Side-chain swaps in a minibinder against a histidine phosphatase family protein

The target is a histidine phosphatase family protein from Acidimicrobiia.

Target sequence: MILVRRAIYSKVPRPKKKTSKISQCSPDRQQRLLSHFAALNLLRSSKVELILVRHARPEHIETSDGSPADPPLAEIGRQQAAAVARWLSEEKIDYLYSSPMRRARQTAMPLEELCGLVANVREEISEFDRDSSAYVPMEVLKEINRPAWERFASGKMSESFHSLTVWFSGVVTALEEIVEQHGGQRVAVVCHGGVINAYLAHCLNFDSDAFMKFDVDYSSVTRVLASSRGHRSVRTVNETTHFRGSPHLSIRD

Starting binder sequence: SRSDRTEEALKQIAELMIGLGGEDFDRVDRLLAEALANSRDFEELEEAFERILALAREMARRQ

Folding the sequences together gives this model.
Amino acid sequence: MILVRRAIYSKVPRPKKKTSKISQCSPDRQQRLLSHFAALNLLRSSKVELILVRHARPEHIETSDGSPADPPLAEIGRQQAAAVARWLSEEKIDYLYSSPMRRARQTAMPLEELCGLVANVREEISEFDRDSSAYVPMEVLKEINRPAWERFASGKMSESFHSLTVWFSGVVTALEEIVEQHGGQRVAVVCHGGVINAYLAHCLNFDSDAFMKFDVDYSSVTRVLASSRGHRSVRTVNETTHFRGSPHLSIRD
Amino acid sequence: SRSDRTEEALKQIAELMIGLGGEDFDRVDRLLAEALANSRDFEELEEAFERILALAREMARRQ
């Protein structure tokens, strides 16, 4: 990250005037002052690449005391997390965020190690079901309770649209804050299928109460390019090419 | 936005720098270059610019 910022600064074009008072300085001072404005403008105008990673496959658990279910990764999920981390380690990733949920944190750990980063934890990008006493992987839910799966797939996960609307807004706000902080950077965010779909719906102006339109597999990669002008471009959805040599890791929901 | 606040801070720093003596100008100039090159995000950049602005104000008071 620091080296990228230094490279950007060193490539700053000849500055343009930013204030009439600068013209009161010697030519040398004018150039030095204006170069700082030009450097800041390049940082402000530089695009952000959001690299959204869905957590790897977790265990299926239900708590008996009503406390929130927060399963660890299953064994295959640890292999998926290692695969996506190796894949992304070949890229220059400047910053890493993670949901606080165990499955996201554990998916982020190999990426932290291989990229030399420490994930910044953001509560707002937790899944909508963070307080549920049960977690059921989607492929299992489809088999054992298809009506519940169909409600999930339609984007109507809760009987209360107000709660889902609040969650959706919180996700979008948090990811937009990340975009605003990281001009010119490539930022990885380890999160959840619902979070990724919510942000894609925001980028594409979909209706917030029917937003689950995209299949995103465990440890898949989705990329959004964000400009300082507010433009959001969905570059890719559900990349799984890192599983090509290990097809048993490619689990479809 | 933080990005807007960093631009406003830079404008204020630059206005103060116009009136600084050579050594003080050079010091603030180096600090600005370091902040722009080294800050990890706009939150850190804003914090660095706020510190630089405070320093520049003190330098201007001593003249």
């Amino acid at each position: 990250m620091i080296l990228v910022r230094r490279a950007i600064y060193s490539k700053v074009p000849r500055p343009k005037k930013k204030t009439s008072k600068i013209s009161q300085c010697s030519p040398d001072r004018q150039q030095r002052l204006l170069s700082h404005f030009a450097a800041l403008n390049l940082l402000r105008s530089s695009k952000v690449e959001l690299i959204l990673v869905r957590h790897a496959r977790p265990e299926h658990i239900e708590t008996s005391d009503g406390s929130p279910a927060d399963p660890p990764l299953a064994e295959i999920g640890r292999q998926q997390a290692a695969a996506v981390a190796r894949w992304l380690s070949e890229e220059k990733i400047d910053y890493l965020y993670s949901s606080p949920m165990r499955r996201a944190r554990q998916t982020a750990m190999p990426l932290e190690e291989l990229c030399g980063l420490v994930a910044n934890v953001r509560e707002e990008i937790s899944e909508f079901d963070r307080d549920s006493s049960a977690y059921v992987p989607m492929e299992v839910l489809k088999e054992i309770n298809r009506p519940a799966w169909e409600r999930f797939a339609s984007g109507k996960m809760s009987e209360s649209f107000h709660s889902l609307t609040v969650w959706f807004s919180g996700v979008v706000t948090a990811l937009e804050e990340i975009v605003e902080q990281h001009g010119g950077q490539r930022v990885a965010v380890v999160c959840h299928g619902g979070v990724i779909n919510a942000y894609l719906a925001h980028c594409l102006n979909f209706d917030s109460d029917a937003f689950m339109k995209f299949d995103v597999d465990y440890s898949s990669v989705t990329r959004v390019l964000a400009s300082s002008r507010g433009h959001r471009s969905v570059r890719t959805v559900n990349e799984t090419t890192h599983f090509r040599g290990s097809p048993h890791l490619s689990i479809r929901d | 936005s933080r990005s807007d606040r960093t631009e406003e801070a830079l404008k204020q720093i630059a206005e103060l720098m116009i009136g600084l003596g050579g050594e003080d100008f050079d010091r603030v100039d180096r600090l600005l270059a370091e902040a722009l090159a080294n800050s990890r995000d706009f939150e850190e950049l804003e914090e660095a610019f706020e510190r630089i602005l405070a320093l520049a104000r003190e330098m201007a008071r001593r003249q």

All structures and changes in binding described here are computational predictions, and none is confirmed by measurement.

The first variant carries A14V and I18M in binder helix 1, and its complex is predicted to be about as tight as the starting one. V14 keeps alanine's contact with target F37 and also reaches I22 and L33, while M18 meets target K21, I22 and C25 just as isoleucine does. The added nonpolar contact brings no evident benefit, and the start remains the running best.

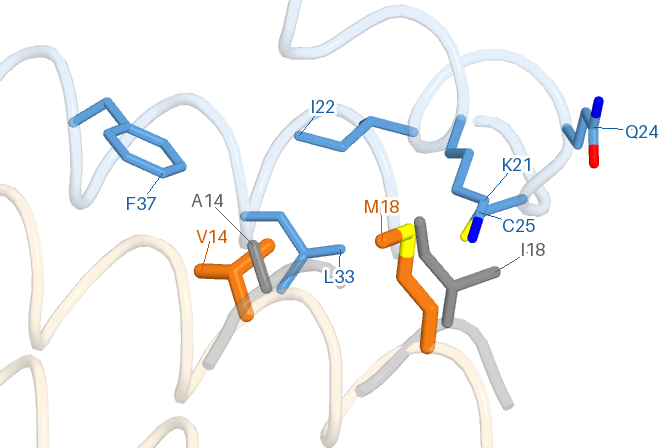
I18M and A14V beside target K21, I22, Q24, C25, L33 and F37, with old side chains gray, new ones orange and target residues blue. In every panel, a dashed line is a polar contact in that particular model; a bond that most other predictions lack is treated as absent in the text.

After A37D in helix 2 and E43Q in helix 3, predicted affinity is essentially unchanged. Binder A37 only grazes target I2, R5 and R6, and binder E43 only brushes target Q181. Neither replacement holds a steady contact, so little seems gained or lost, and neither is kept.

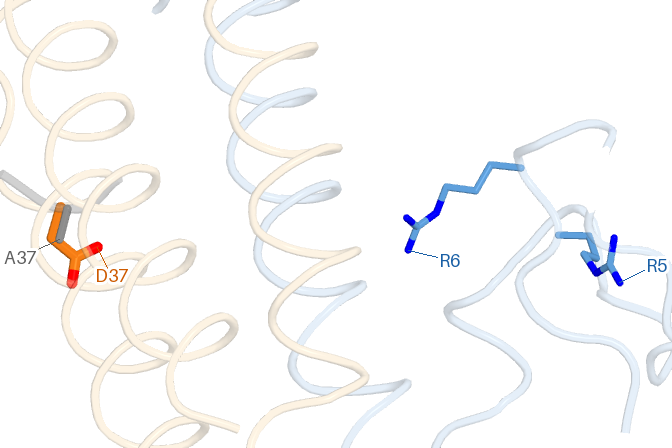
A37D near target R5 and R6.

Swapping in A33R and A37E, both in helix 2, is expected to give a stronger binder. R33 rests against target Y9 as alanine does, while E37 now lies against target R6 and Y9. Binder F42 and E43 also gain backbone hydrogen bonds to target Q181. Glutamate plausibly reaches a positively charged patch that the shorter aspartate misses, although neither swap is tested alone. This variant becomes the running best.

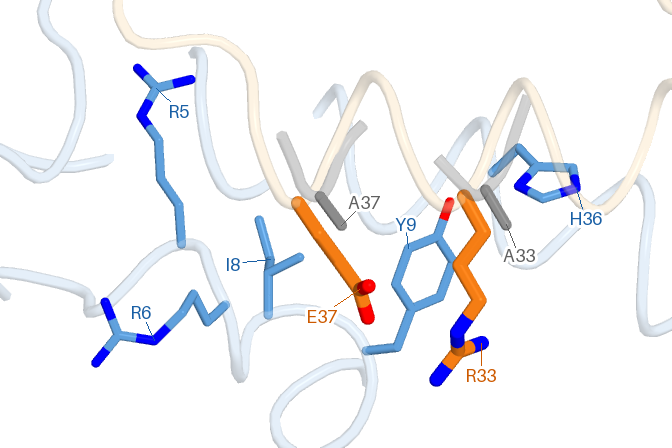
A37E and A33R with target R5, R6, I8, Y9 and H36.

With L32K and E37D in helix 2, the modelled complex is far looser than with the running best. K32 keeps leucine's contact with target H36 and adds a hydrogen bond to it, but binder D29 loses its own bond to that histidine. D37 lets go of target R6 and Y9, and binder L36 parts from target Y9 and L40. Either the new charge or the shortened acid could unsettle the helix, and both are dropped.

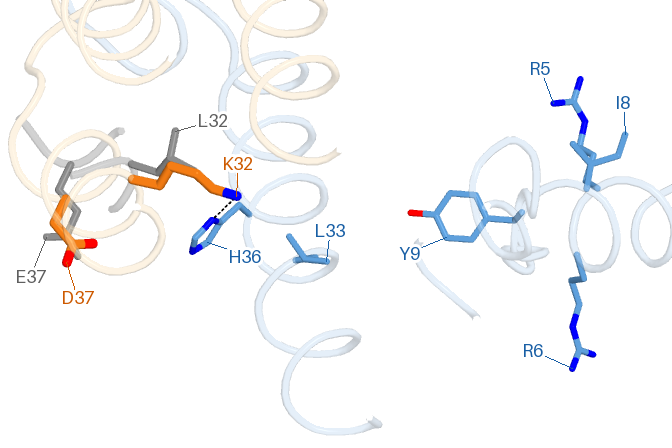
E37D and L32K with target R5, R6, I8, Y9, L33 and H36.

Computed affinity after A14F and L32T is about the same. F14 extends from target F37 to I22 and L33, but binder I18 loses touch with target I22, so one contact may simply displace another. The small, uncharged T32 still meets target H36. The running best stands.

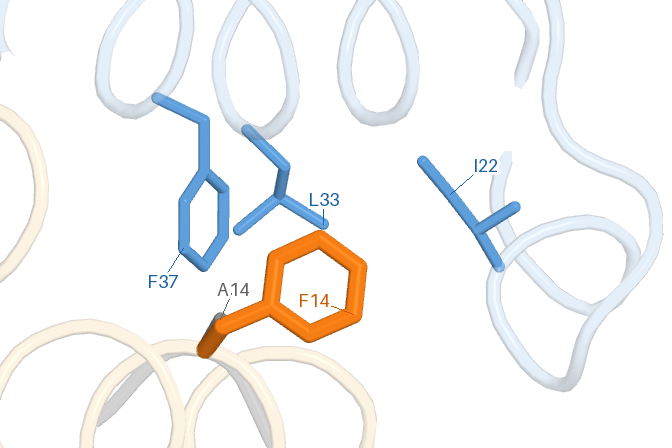
A14F beside target I22, L33 and F37.

Introducing D29Y in helix 2 and R40I in the following loop is predicted to weaken binding. Y29 stays against target R32 and has a backbone hydrogen bond with H36, but cannot reproduce aspartate's salt bridge to R32. I40 retains the backbone hydrogen bond to target Q185 yet gives up arginine's contact with target Y95, to which binder D41 also loses a hydrogen bond. Losses at either site could account for the decline, and neither swap is retained.

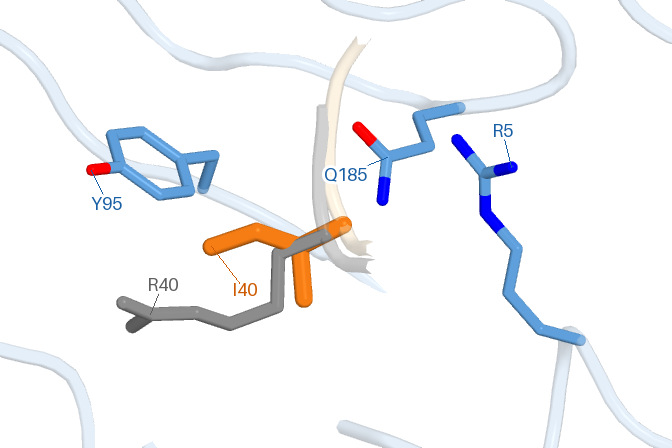
R40I with target R5, Y95 and Q185.

The binder bearing I18M and S39A forms a tighter predicted complex than the running best. M18 covers the same target residues as isoleucine, namely K21, I22 and C25. In the loop after helix 2, A39 makes a backbone hydrogen bond to target R5, which serine scarcely reaches in the running best. Since I18M brings no gain in the first variant, a better-seated loop is the likelier cause. Both swaps are carried forward.

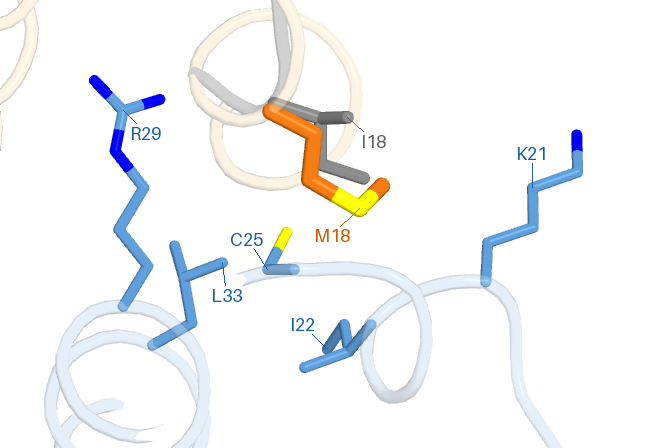
I18M among target K21, I22, C25, R29 and L33.

After L32K alone, predicted affinity is sharply reduced. Leucine sits against target H36, whereas the lysine variant cannot be placed reliably on the target, leaving no new contacts to interpret. Lysine is therefore damaging even without E37D. Because threonine appears tolerated here, the cost probably lies in fitting a long, charged side chain into the interface. Leucine stays.

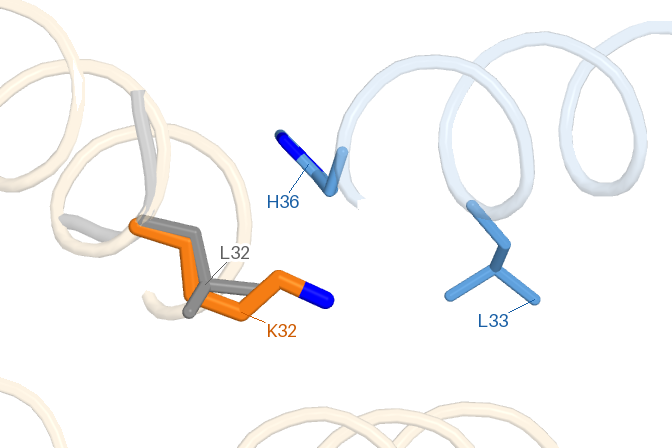
L32K laid onto the earlier design's pose, near target L33 and H36.

Swapping in L20W, in the loop after helix 1, together with D29L is expected to leave a much weaker binder. No dependable bound arrangement emerges. In the running best, L20 has a backbone hydrogen bond to target R29, and D29 bonds with target R32 and H36. Leucine cannot supply aspartate's polar interactions, which echoes the D29Y variant, but the bulky tryptophan may also contribute. Both are discarded.

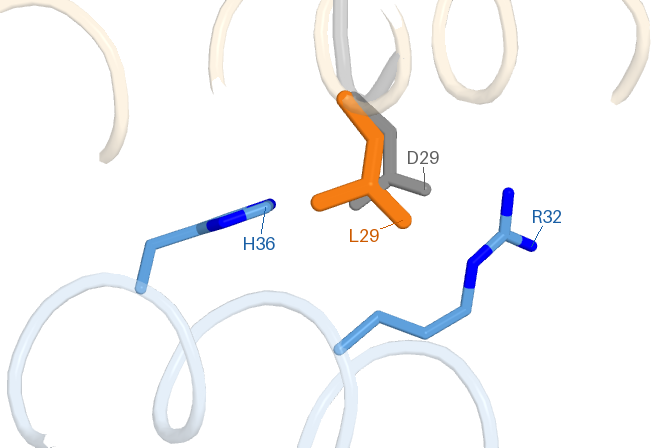
D29L superimposed on the earlier design's pose, with target R32 and H36.

With S3E in helix 1 and D26S in helix 2, the complex is computed to be far looser. E3 trades serine's hydrogen bond to target R44 for one to S228 and brings its negative charge close to target E180. S26 forfeits aspartate's salt bridge with target R32. Repulsion and the lost charge pair may both matter, and the running best is unchanged.

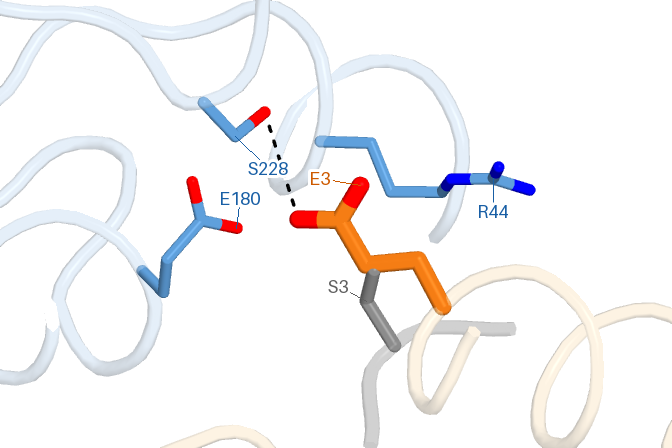
S3E with target R44, E180 and S228.

Predicted affinity after T6I in helix 1 is improved. Threonine hardly meets target L40, whereas isoleucine settles against it. Binder R2 also gains a hydrogen bond to target Q181, while binder F42 loses one. Replacing a hydroxyl with a larger hydrocarbon group likely suits the target's leucine, and this variant becomes the running best.

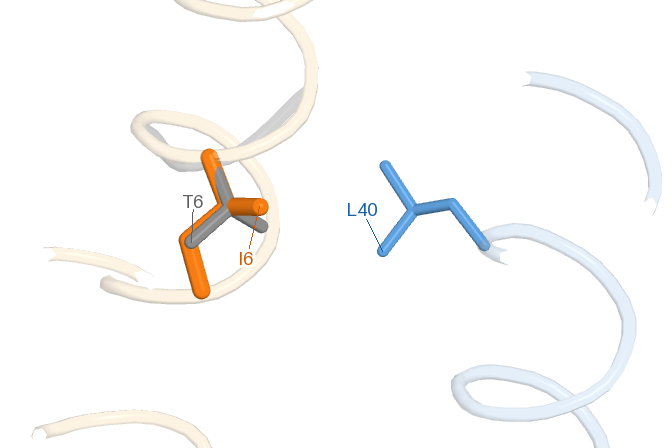
T6I beside target L40.

Introducing L10I in helix 1 and F25V in helix 2 is predicted to weaken binding greatly. I10 preserves leucine's contacts with target H36, F37 and L40. V25, however, reaches only target R29, where phenylalanine spans R29, R32 and L33. Loss of the broad ring is the more visible explanation, though a cost from isoleucine's different branching is not excluded. Neither swap is kept.

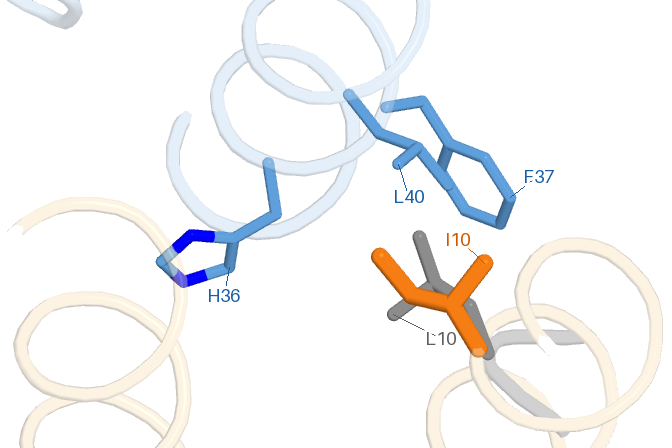
L10I with target H36, F37 and L40.

The binder bearing L36W in helix 2 forms a far looser modelled complex. Leucine touches target Y9, H36 and L40; tryptophan leaves Y9 and adds target M1, V4, I8, A39 and L43. Around it, binder R33, E37 and A39 lose their respective contacts with target Y9, R6 and R5, and binder R33 approaches the like-charged target R32. The large ring seems to win its contacts by disrupting those of its neighbors, and L36 is retained.

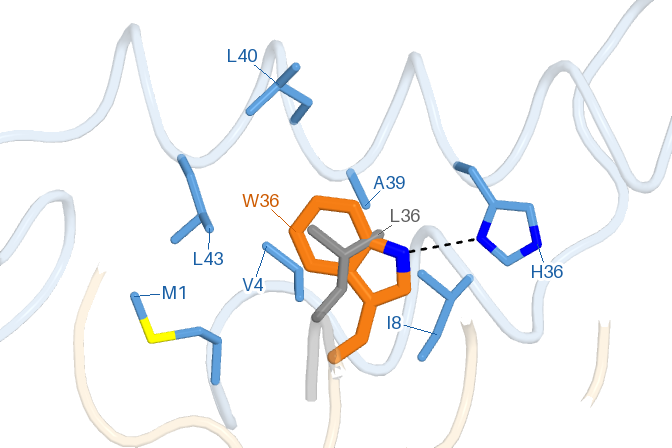
L36W among target M1, V4, I8, H36, A39, L40 and L43.

After L20F and E37R, computed affinity is effectively unchanged. F20 keeps the backbone hydrogen bond to target R29. R37 still lies against target Y9 and now hydrogen-bonds to the backbone of target R6. Tolerance of this charge reversal suggests that reach matters more than charge at binder position 37. The running best stays as it is.

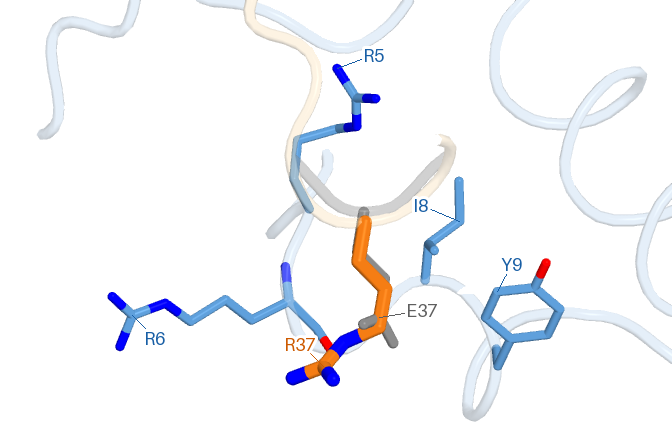
E37R with target R5, R6, I8 and Y9.

Swapping in A14V alone is expected to leave a weaker binder. Valine again adds target I22 and L33 to alanine's contact with F37, so the contacts do not explain the decline. The earlier, neutral variants with valine or phenylalanine here differ at other positions too, so the effect may depend on context. Alanine stays.

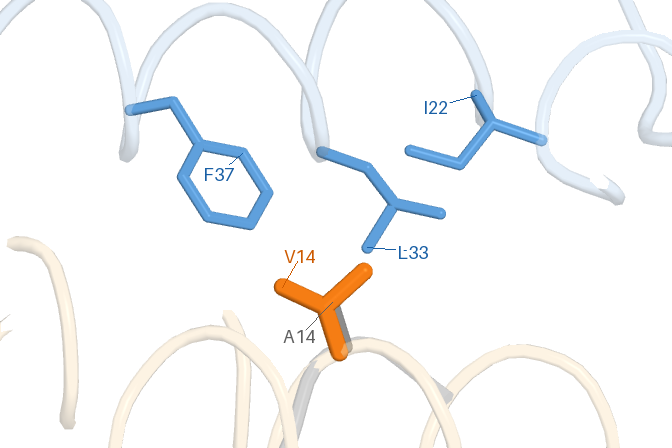
A14V beside target I22, L33 and F37.

With the reversion M18I, the predicted complex is about as tight as with the running best. Both side chains contact target K21, I22 and C25. Their apparent equivalence supports S39A as the source of the earlier paired gain. The running best keeps M18.

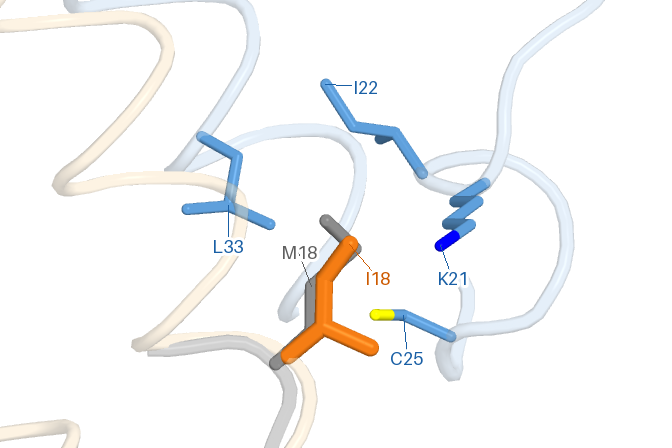
M18I with target K21, I22, C25 and L33.

The best design overall carries T6I, I18M, A33R, A37E and S39A. It is predicted to bind far better than the start, with a confidently modelled interface.

Final binder sequence: SRSDRIEEALKQIAELMMGLGGEDFDRVDRLLREALENARDFEELEEAFERILALAREMARRQ

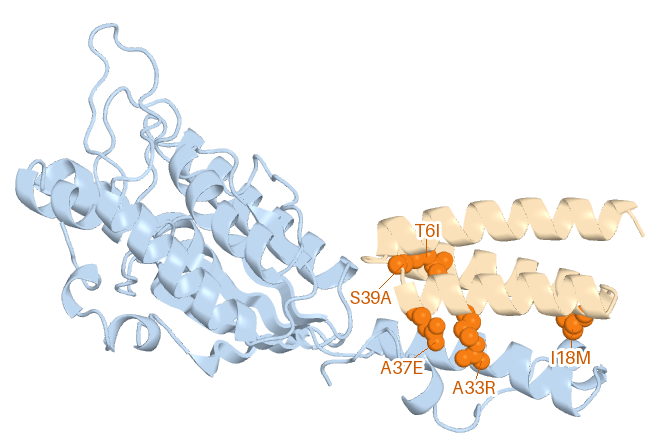
The whole final complex, with the target pale blue, the binder pale orange and side chains that differ from the start as orange spheres.

Against this target, the predictions favor a nonpolar face on binder helix 1: isoleucine at position 6 against target L40, L10 against target H36, F37 and L40, and methionine or isoleucine at 18. Alanine suffices at 14, where larger residues bring no gain. On helix 2 they favor the aromatic F25 and leucines at 32 and 36, along with the acidic D26 and D29 facing target R32. Long side chains at binder positions 33 and 37 appear to suit the patch around target Y9 and R6, and alanine suits loop position 39. The favored design also keeps binder R40 against target Y95 and binder S3 bonded to target R44. Binder D4 and E7 form salt bridges with that same arginine, and binder F42 lies against target L43, R44 and Q181, although these positions are never varied.

The predictions most directly disfavor lysine at binder position 32, tryptophan at 36 and, less severely, valine at 14. Paired swaps also argue against shrinking F25, removing the acids at 26 and 29, or placing an acid near target E180. Added contact appears useful only when the neighboring interactions largely survive, and even then it does not guarantee a predicted gain.